Substitutions in a nanobody against an Aquirufa carrier domain-containing protein

The target was a carrier domain-containing protein from Aquirufa.

Target sequence, possibly a single domain: MNFKHWLITQIASEASIAEEEVDCDMAFEHFNLDSLSIVSISFEMESVFQLENVDPSLFSEFNTINKLCVWMENQQ

Starting nanobody, numbered sequentially along the chain: EVQLVESGGGLVQPGRSLTLSCAASGFNLDDSVFGWYRQAPGKQRELVAAIYDDKTKYADSVKGRFTISRDNAKNSIYLQMNSLRPEDTALYYCLAFSVSSYYLYWGQGTQVTVSS

Predicted starting complex, target first:
């Protein structure tokens, strides 16, 4: 699965908005996401993309979808 | 100093129940996501259940069978596991994510083995 599209889907679902409304340059804290959603997404990301020990703090360090995608490109 | 200590694991037959407990020290319960993840040998870890304030989330594989709860007076988090299946066999870890520090903690785990 494409990482960017997967992440858009997760954010849209957790924020209760349409995928078309997801701004990939908006900081995660400006979506209606709670900390439970961030923890859940980080664990799911490990499973779907075969990553190890994804820390939820990653969403603060790379705080937009586009920034997180750049991070992901550097993990393989 | 923060600490998470799991207990309540064991060997049980399919269809039986277990309750896991997690003693949390050094955490502000109102400021933390608490939960349980599990890991079977050779597999990725899986978030099983999580609780923050009065909201909960569960893995699809455990919905309707597992219940997470917390007791603020005892600084404890529980996982009630009903209708256990062999595929629930794993090392179960209590976790805490501090909202204010953005730091994830976990304990040493408790083994659950479901076998006939």
């Amino acid at each position: 699965m494409n990482f960017k599209h997967w992440l858009i889907t997760q954010i849209a679902s957790e924020a209760s908005i349409a995928e078309e409304e997801v701004d990939c340059d908006m900081a995660f804290e400006h979506f209606n996401l709670d900390s439970l959603s961030i923890v859940s997404i980080s664990f799911e990301m490990e499973s779907v993309f075969q990553l190890e020990n994804v820390d939820p703090s990653l969403f603060s360090e790379f705080n937009t979808i586009n920034k997180l995608c750049v991070w992901m490109e550097n993990q393989q | 100093e923060v600490q998470l200590v799991e207990s309540g694991g064991g060997l049980v037959q399919p269809g039986r129940s277990l309750t896991l407990s997690c003693a949390a020290s050094g955490f502000n319960l109102d400021d933390s996501v608490f939960g349980w993840y599990r890991q079977a040998p050779g597999k990725q870890r899986e978030l099983v259940a999580a609780i923050y304030d009065d909201k909960t989330k569960y893995a699809d594989s455990v919905k309707g069978r597992f219940t997470i709860s917390r007791d603020n007076a005892k600084n404890s988090i529980y996982l009630q596991m009903n209708s256990l299946r062999p595929e629930d066999t794993a090392l179960y870890y209590c976790l805490a994510f501090s909202v204010s520090s953005y730091y994830l903690y976990w304990g040493q785990g408790t083994q659950v083995t479901v076998s006939s």

Nothing was measured in a laboratory: every structure and outcome here was a computational prediction.

With L95V+F97Q, both in CDR3, the binder was predicted to bind the target about as before. Originally, binder L95 lay against target F43, and binder F97 against target V39 and P56. The mutant docked differently, with V95 beside target L36 and Q97 hydrogen-bonded to target E14 and S40. The tie therefore said little about how these side chains would suit the original pose, and the starting sequence remained the working design.

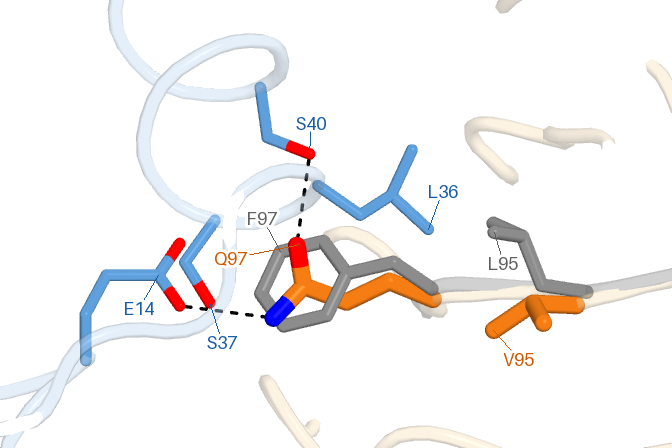
L95V+F97Q near target E14, L36, S37 and S40, with the old binder laid onto the new pose, old side chains in gray, new ones in orange and target residues in blue. Throughout, dashed lines are the polar contacts of just the one model drawn; the text goes by what most predictions agree on, which may be fewer bonds.

Per the model, Y52E+Y102D probably enhanced recognition of the target. In CDR2, Y52 had rested on target L36, whereas E52 hydrogen-bonded to the backbone of target S35 and L36, despite the nearby negative charge of target D34. In CDR3, Y102 had covered target P56, S57 and S60, and D102 formed hydrogen bonds with both serines. These polar contacts may have outweighed the lost aromatic packing, though neither substitution could be credited alone. Both entered the working design.

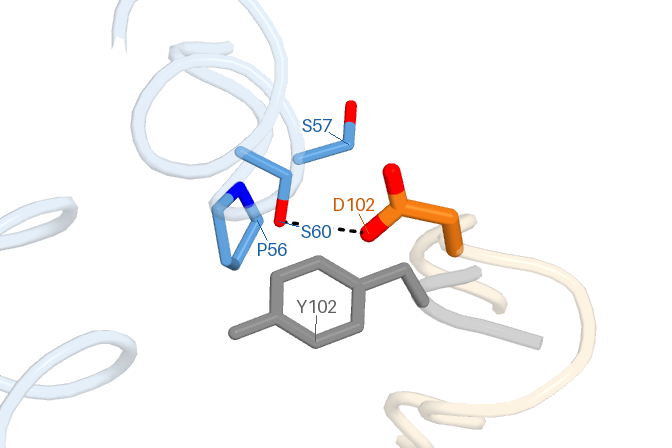
Y102D beside target P56, S57 and S60.

Under E52Q+K57R, both in CDR2, the predicted interaction was strongly disfavoured. Binder E52 had supplied those hydrogen bonds to the target backbone, while K57 had formed a salt bridge with target E14 and touched target L36, S37 and S40. The mutant could not be placed reliably, so there were no new contacts to show which substitution did the damage. It was set aside.

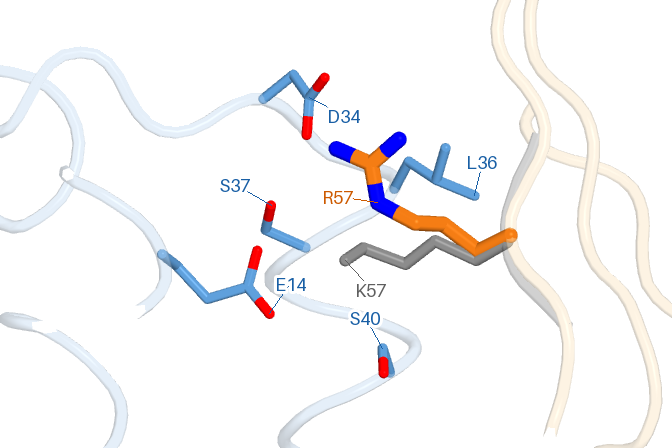
K57R laid onto the earlier design's pose, near target E14, D34, L36, S37 and S40.

As for Y103D, in CDR3, modelled binding was essentially unaffected. The tyrosine had only grazed target D55, and the aspartate made no lasting contact, as might be expected at the margin of an interface. Binder L104 also lost its contact with target F43. The working design kept Y103.

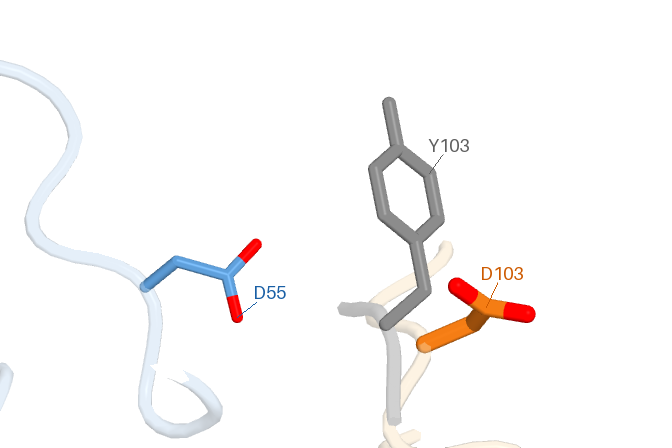
Y103D with target D55.

With Y103K, the binder was expected to hold the target more tightly. Like the aspartate, the lysine gave up the glancing contact with target D55 and found no steady partner, so direct contacts did not explain the gain. Longer-range attraction to this acidic target was one possibility, although aspartate had shown no matching penalty. Y103K was carried forward.

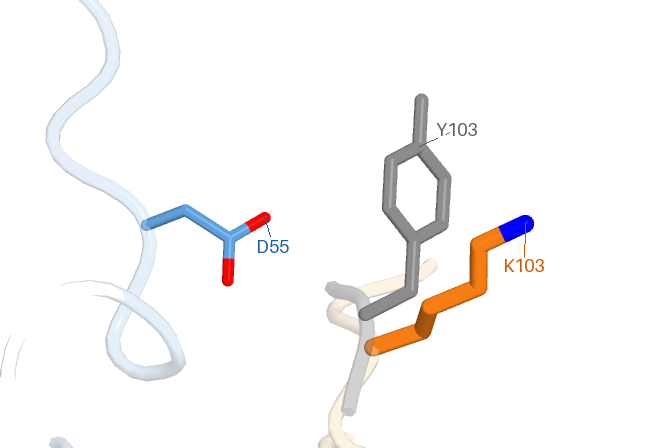
Y103K with target D55.

According to the model, K55M+K57E probably impaired recognition. These CDR2 lysines had formed salt bridges, K55 with target D34 and K57 with target E14. M55 still touched target D34 but could not pair with its charge, and E57, although hydrogen-bonded to target S40, placed a negative charge beside target E14. This suggested that the acidic patch preferred positive partners, and both lysines stayed.

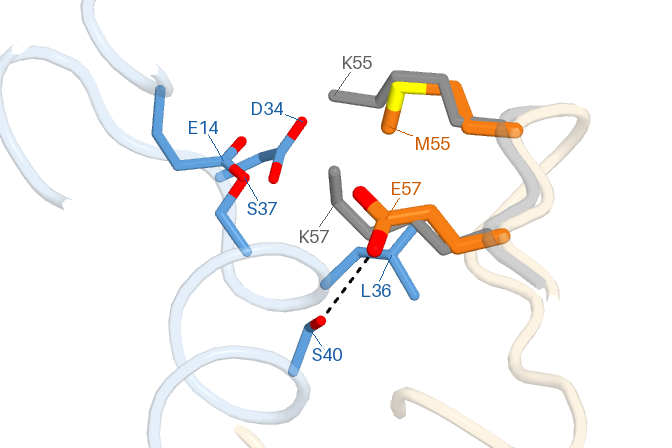
K55M+K57E among target E14, D34, L36, S37 and S40.

Under D102S, interaction with the target was predicted to be disfavoured. Binder D102 had sat against target S57 and hydrogen-bonded to target S60, while the serine merely brushed target D55, S57 and S60. Binder L104 also slipped off target F43. Serine can form hydrogen bonds too, but it may have been too short to do so here. D102 was retained.

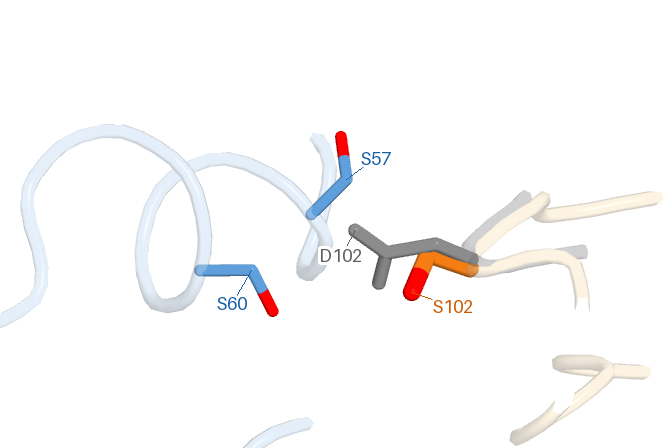
D102S beside target S57 and S60.

In the case of L95F, computed binding was about the same. The larger ring kept the leucine's contact with target F43 and also reached target V39, while binder L104 lost touch with F43. Position 95 apparently had room for a bigger hydrophobic side chain without profiting from it, and the working design did not change.

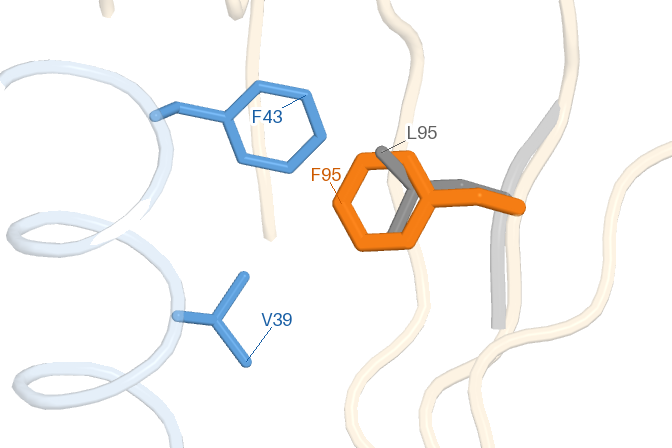
L95F beside target V39 and F43.

With L95N+L104R, the binder was predicted to bind far less avidly. Both CDR3 leucines had pressed against target F43, and L104 against target P56 as well. No dependable pose emerged for the mutant. Burying an amide and a charged group against a nonpolar surface costs them their hydrogen bonds to water, a plausible reason for the loss. Neither substitution was kept.

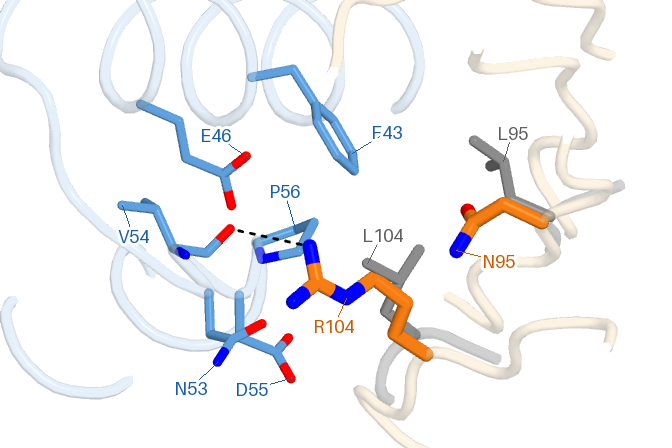
L95N+L104R with target F43, E46, N53, V54, D55 and P56.

Per the model, L95I probably weakened recognition. Isoleucine still met target F43, but three framework contacts disappeared: binder Q44 with target Q50, binder R45 with target F43, and binder L47 with target S40. Isoleucine branches closer to the backbone than leucine or phenylalanine, which may have disturbed how the neighbouring framework sat in this pose. L95 stayed.

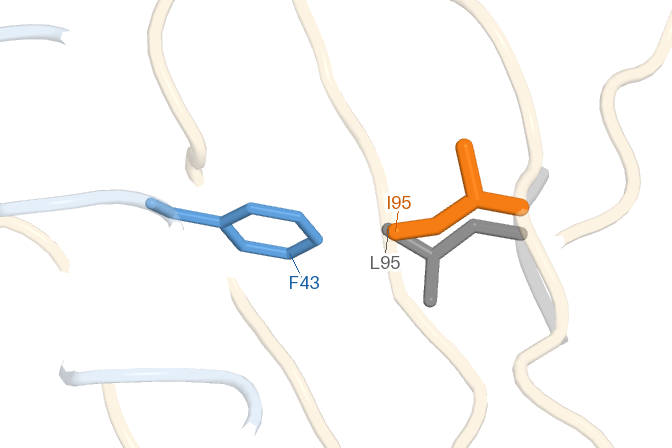
L95I beside target F43.

Under L104H, the modelled interaction was heavily disfavoured. The leucine had spanned target F43 and P56, and with histidine the model settled on no trustworthy arrangement. As a lone substitution, this showed that position 104 mattered in its own right, perhaps because a polar ring suited that nonpolar surface poorly. The working design kept L104.

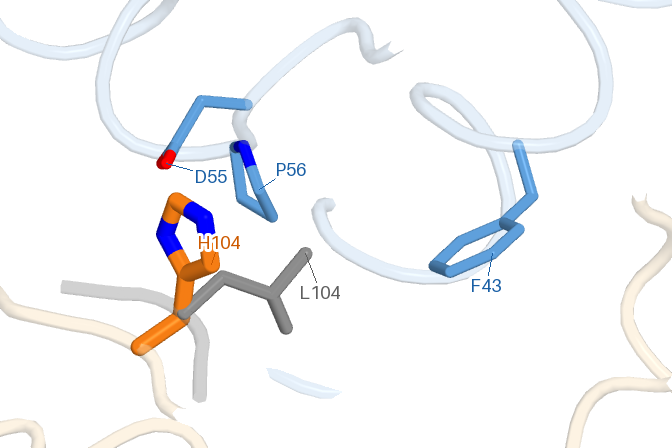
L104H laid onto the earlier design's pose, near target F43, D55 and P56.

As for K57R+L95A, predicted binding suffered greatly. Binder R57 preserved the salt bridge to target E14 and hydrogen-bonded to target S37 and S40, but A95 no longer reached target F43. Binder W106 gained a contact with that ring, while binder R45 lost its packing against target F43 and E46, and binder Q44 against target Q50. The missing leucine seemed the likelier cause, although K57R was never tested alone and both mutants containing it fared badly. The pair was dropped.

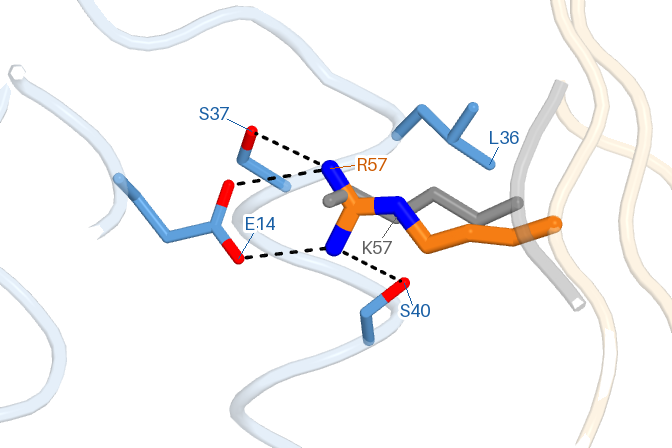
K57R among target E14, L36, S37 and S40.

With T56V+L95I, the binder was expected to bind less tightly. In CDR2, threonine and valine alike only skimmed target L36, and I95 still met target F43. Binder Q44 and L47 lost the same contacts as with L95I alone, and binder E52 no longer packed against target L36. T56V evidently did not rescue the isoleucine, and neither was adopted.

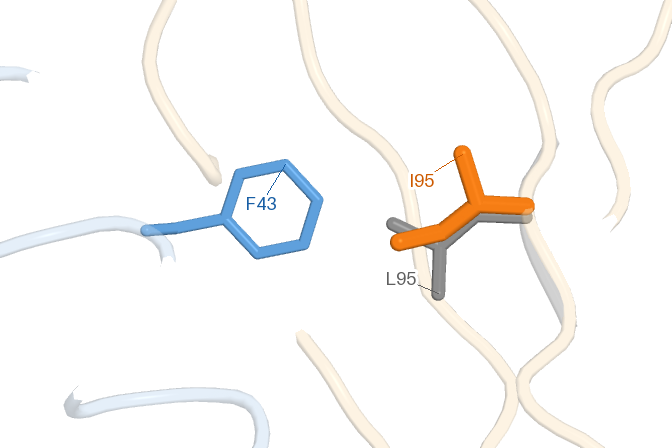
L95I next to target F43.

By the model's account, S32D+K55R probably enhanced recognition. Position 32, in CDR1, had no steady partner before or after. Binder K55 had paired only with target D34, whereas R55 formed salt bridges with both target E14 and D34 and leaned on target L36. Binder F97 also gained a contact with target S35. Arginine's broad guanidinium group can span two carboxylates, an appealing explanation, though a contribution from S32D could not be excluded. Both joined the working design.

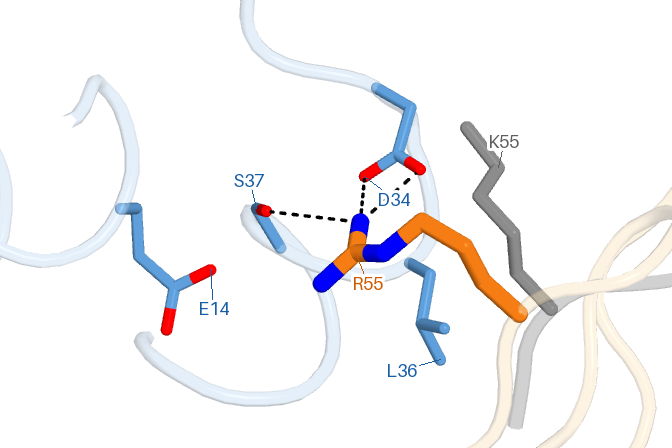
K55R among target E14, D34, L36 and S37.

Under R55V+L104F, interaction was computed to be sharply disfavoured, and the binder had no reliable placement. Valine could not reproduce the arginine's salt bridges to target E14 and D34, and phenylalanine added bulk where leucine had fitted against target F43 and P56. Either might have been responsible, and the working design stood.

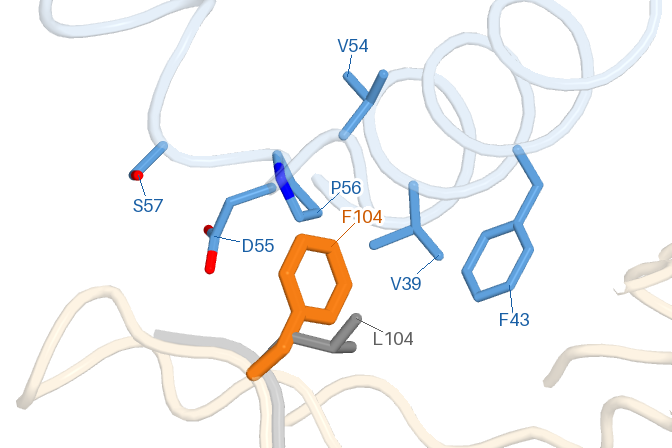
L104F laid onto the earlier design's pose, near target V39, F43, V54, D55, P56 and S57.

On the matter of K57Y+L104Y, modelled binding suffered severely. Binder Y57 still touched target L36 and S40 but lacked the salt bridge to target E14. Binder Y104 kept its contacts with target F43 and P56 and added target V39, while binder R45 lost its packing against target E46. The lost charge pair, the extra bulk, or both may have outweighed the added contact. Neither substitution was retained.

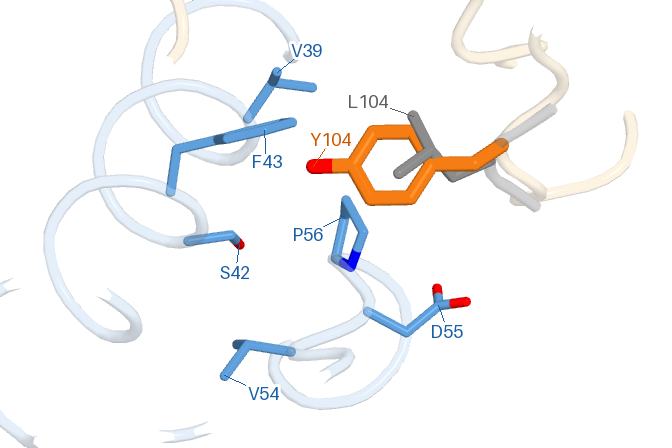
L104Y among target V39, S42, F43, V54, D55 and P56.

The best design of the series carried S32D+Y52E+K55R+Y102D+Y103K. It was predicted to bind far better than the starting nanobody, with a confidently modelled interface.

Final sequence: EVQLVESGGGLVQPGRSLTLSCAASGFNLDDDVFGWYRQAPGKQRELVAAIEDDRTKYADSVKGRFTISRDNAKNSIYLQMNSLRPEDTALYYCLAFSVSSDKLYWGQGTQVTVSS

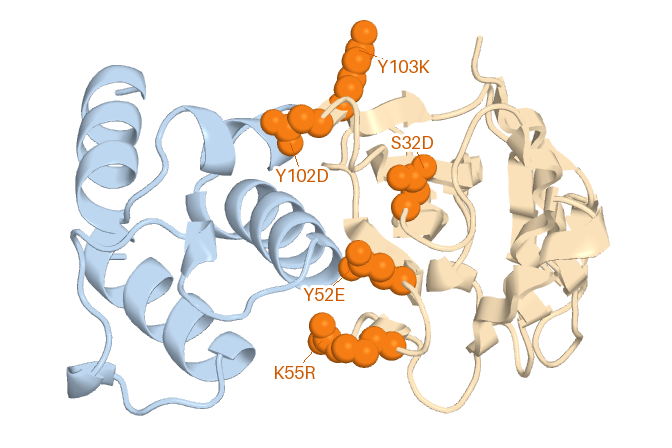
The whole final complex, with the target in pale blue, the binder in pale orange and the side chains that differ from the start as orange spheres.

Taken together, the predictions favoured a hydrophobic centre flanked by charge pairs and hydrogen bonds. Target F43 was surrounded by binder Y37, R45, L47, L95 and L104, with binder V33 and F97 covering nearby target V39. Framework Q44 and R45 also made polar contacts with target E46, although the framework was never varied. Leucine suited position 95, where phenylalanine was tolerated, and position 104, where every mutant with a replacement fared much worse.

Around that centre, the favoured binder offered positive R55 and K57 to target E14 and D34, glutamate at 52 to the backbone of target S35 and L36, and aspartate at 102 to target S60. Lysine at 103 helped without a steady contact. The predictions argued against isoleucine at 95, histidine at 104 and serine at 102. Less directly, through paired substitutions, they also argued against alanine or asparagine at 95, charged or bulky aromatic residues at 104, replacing the lysine at 57, and removing the positive charge at 55.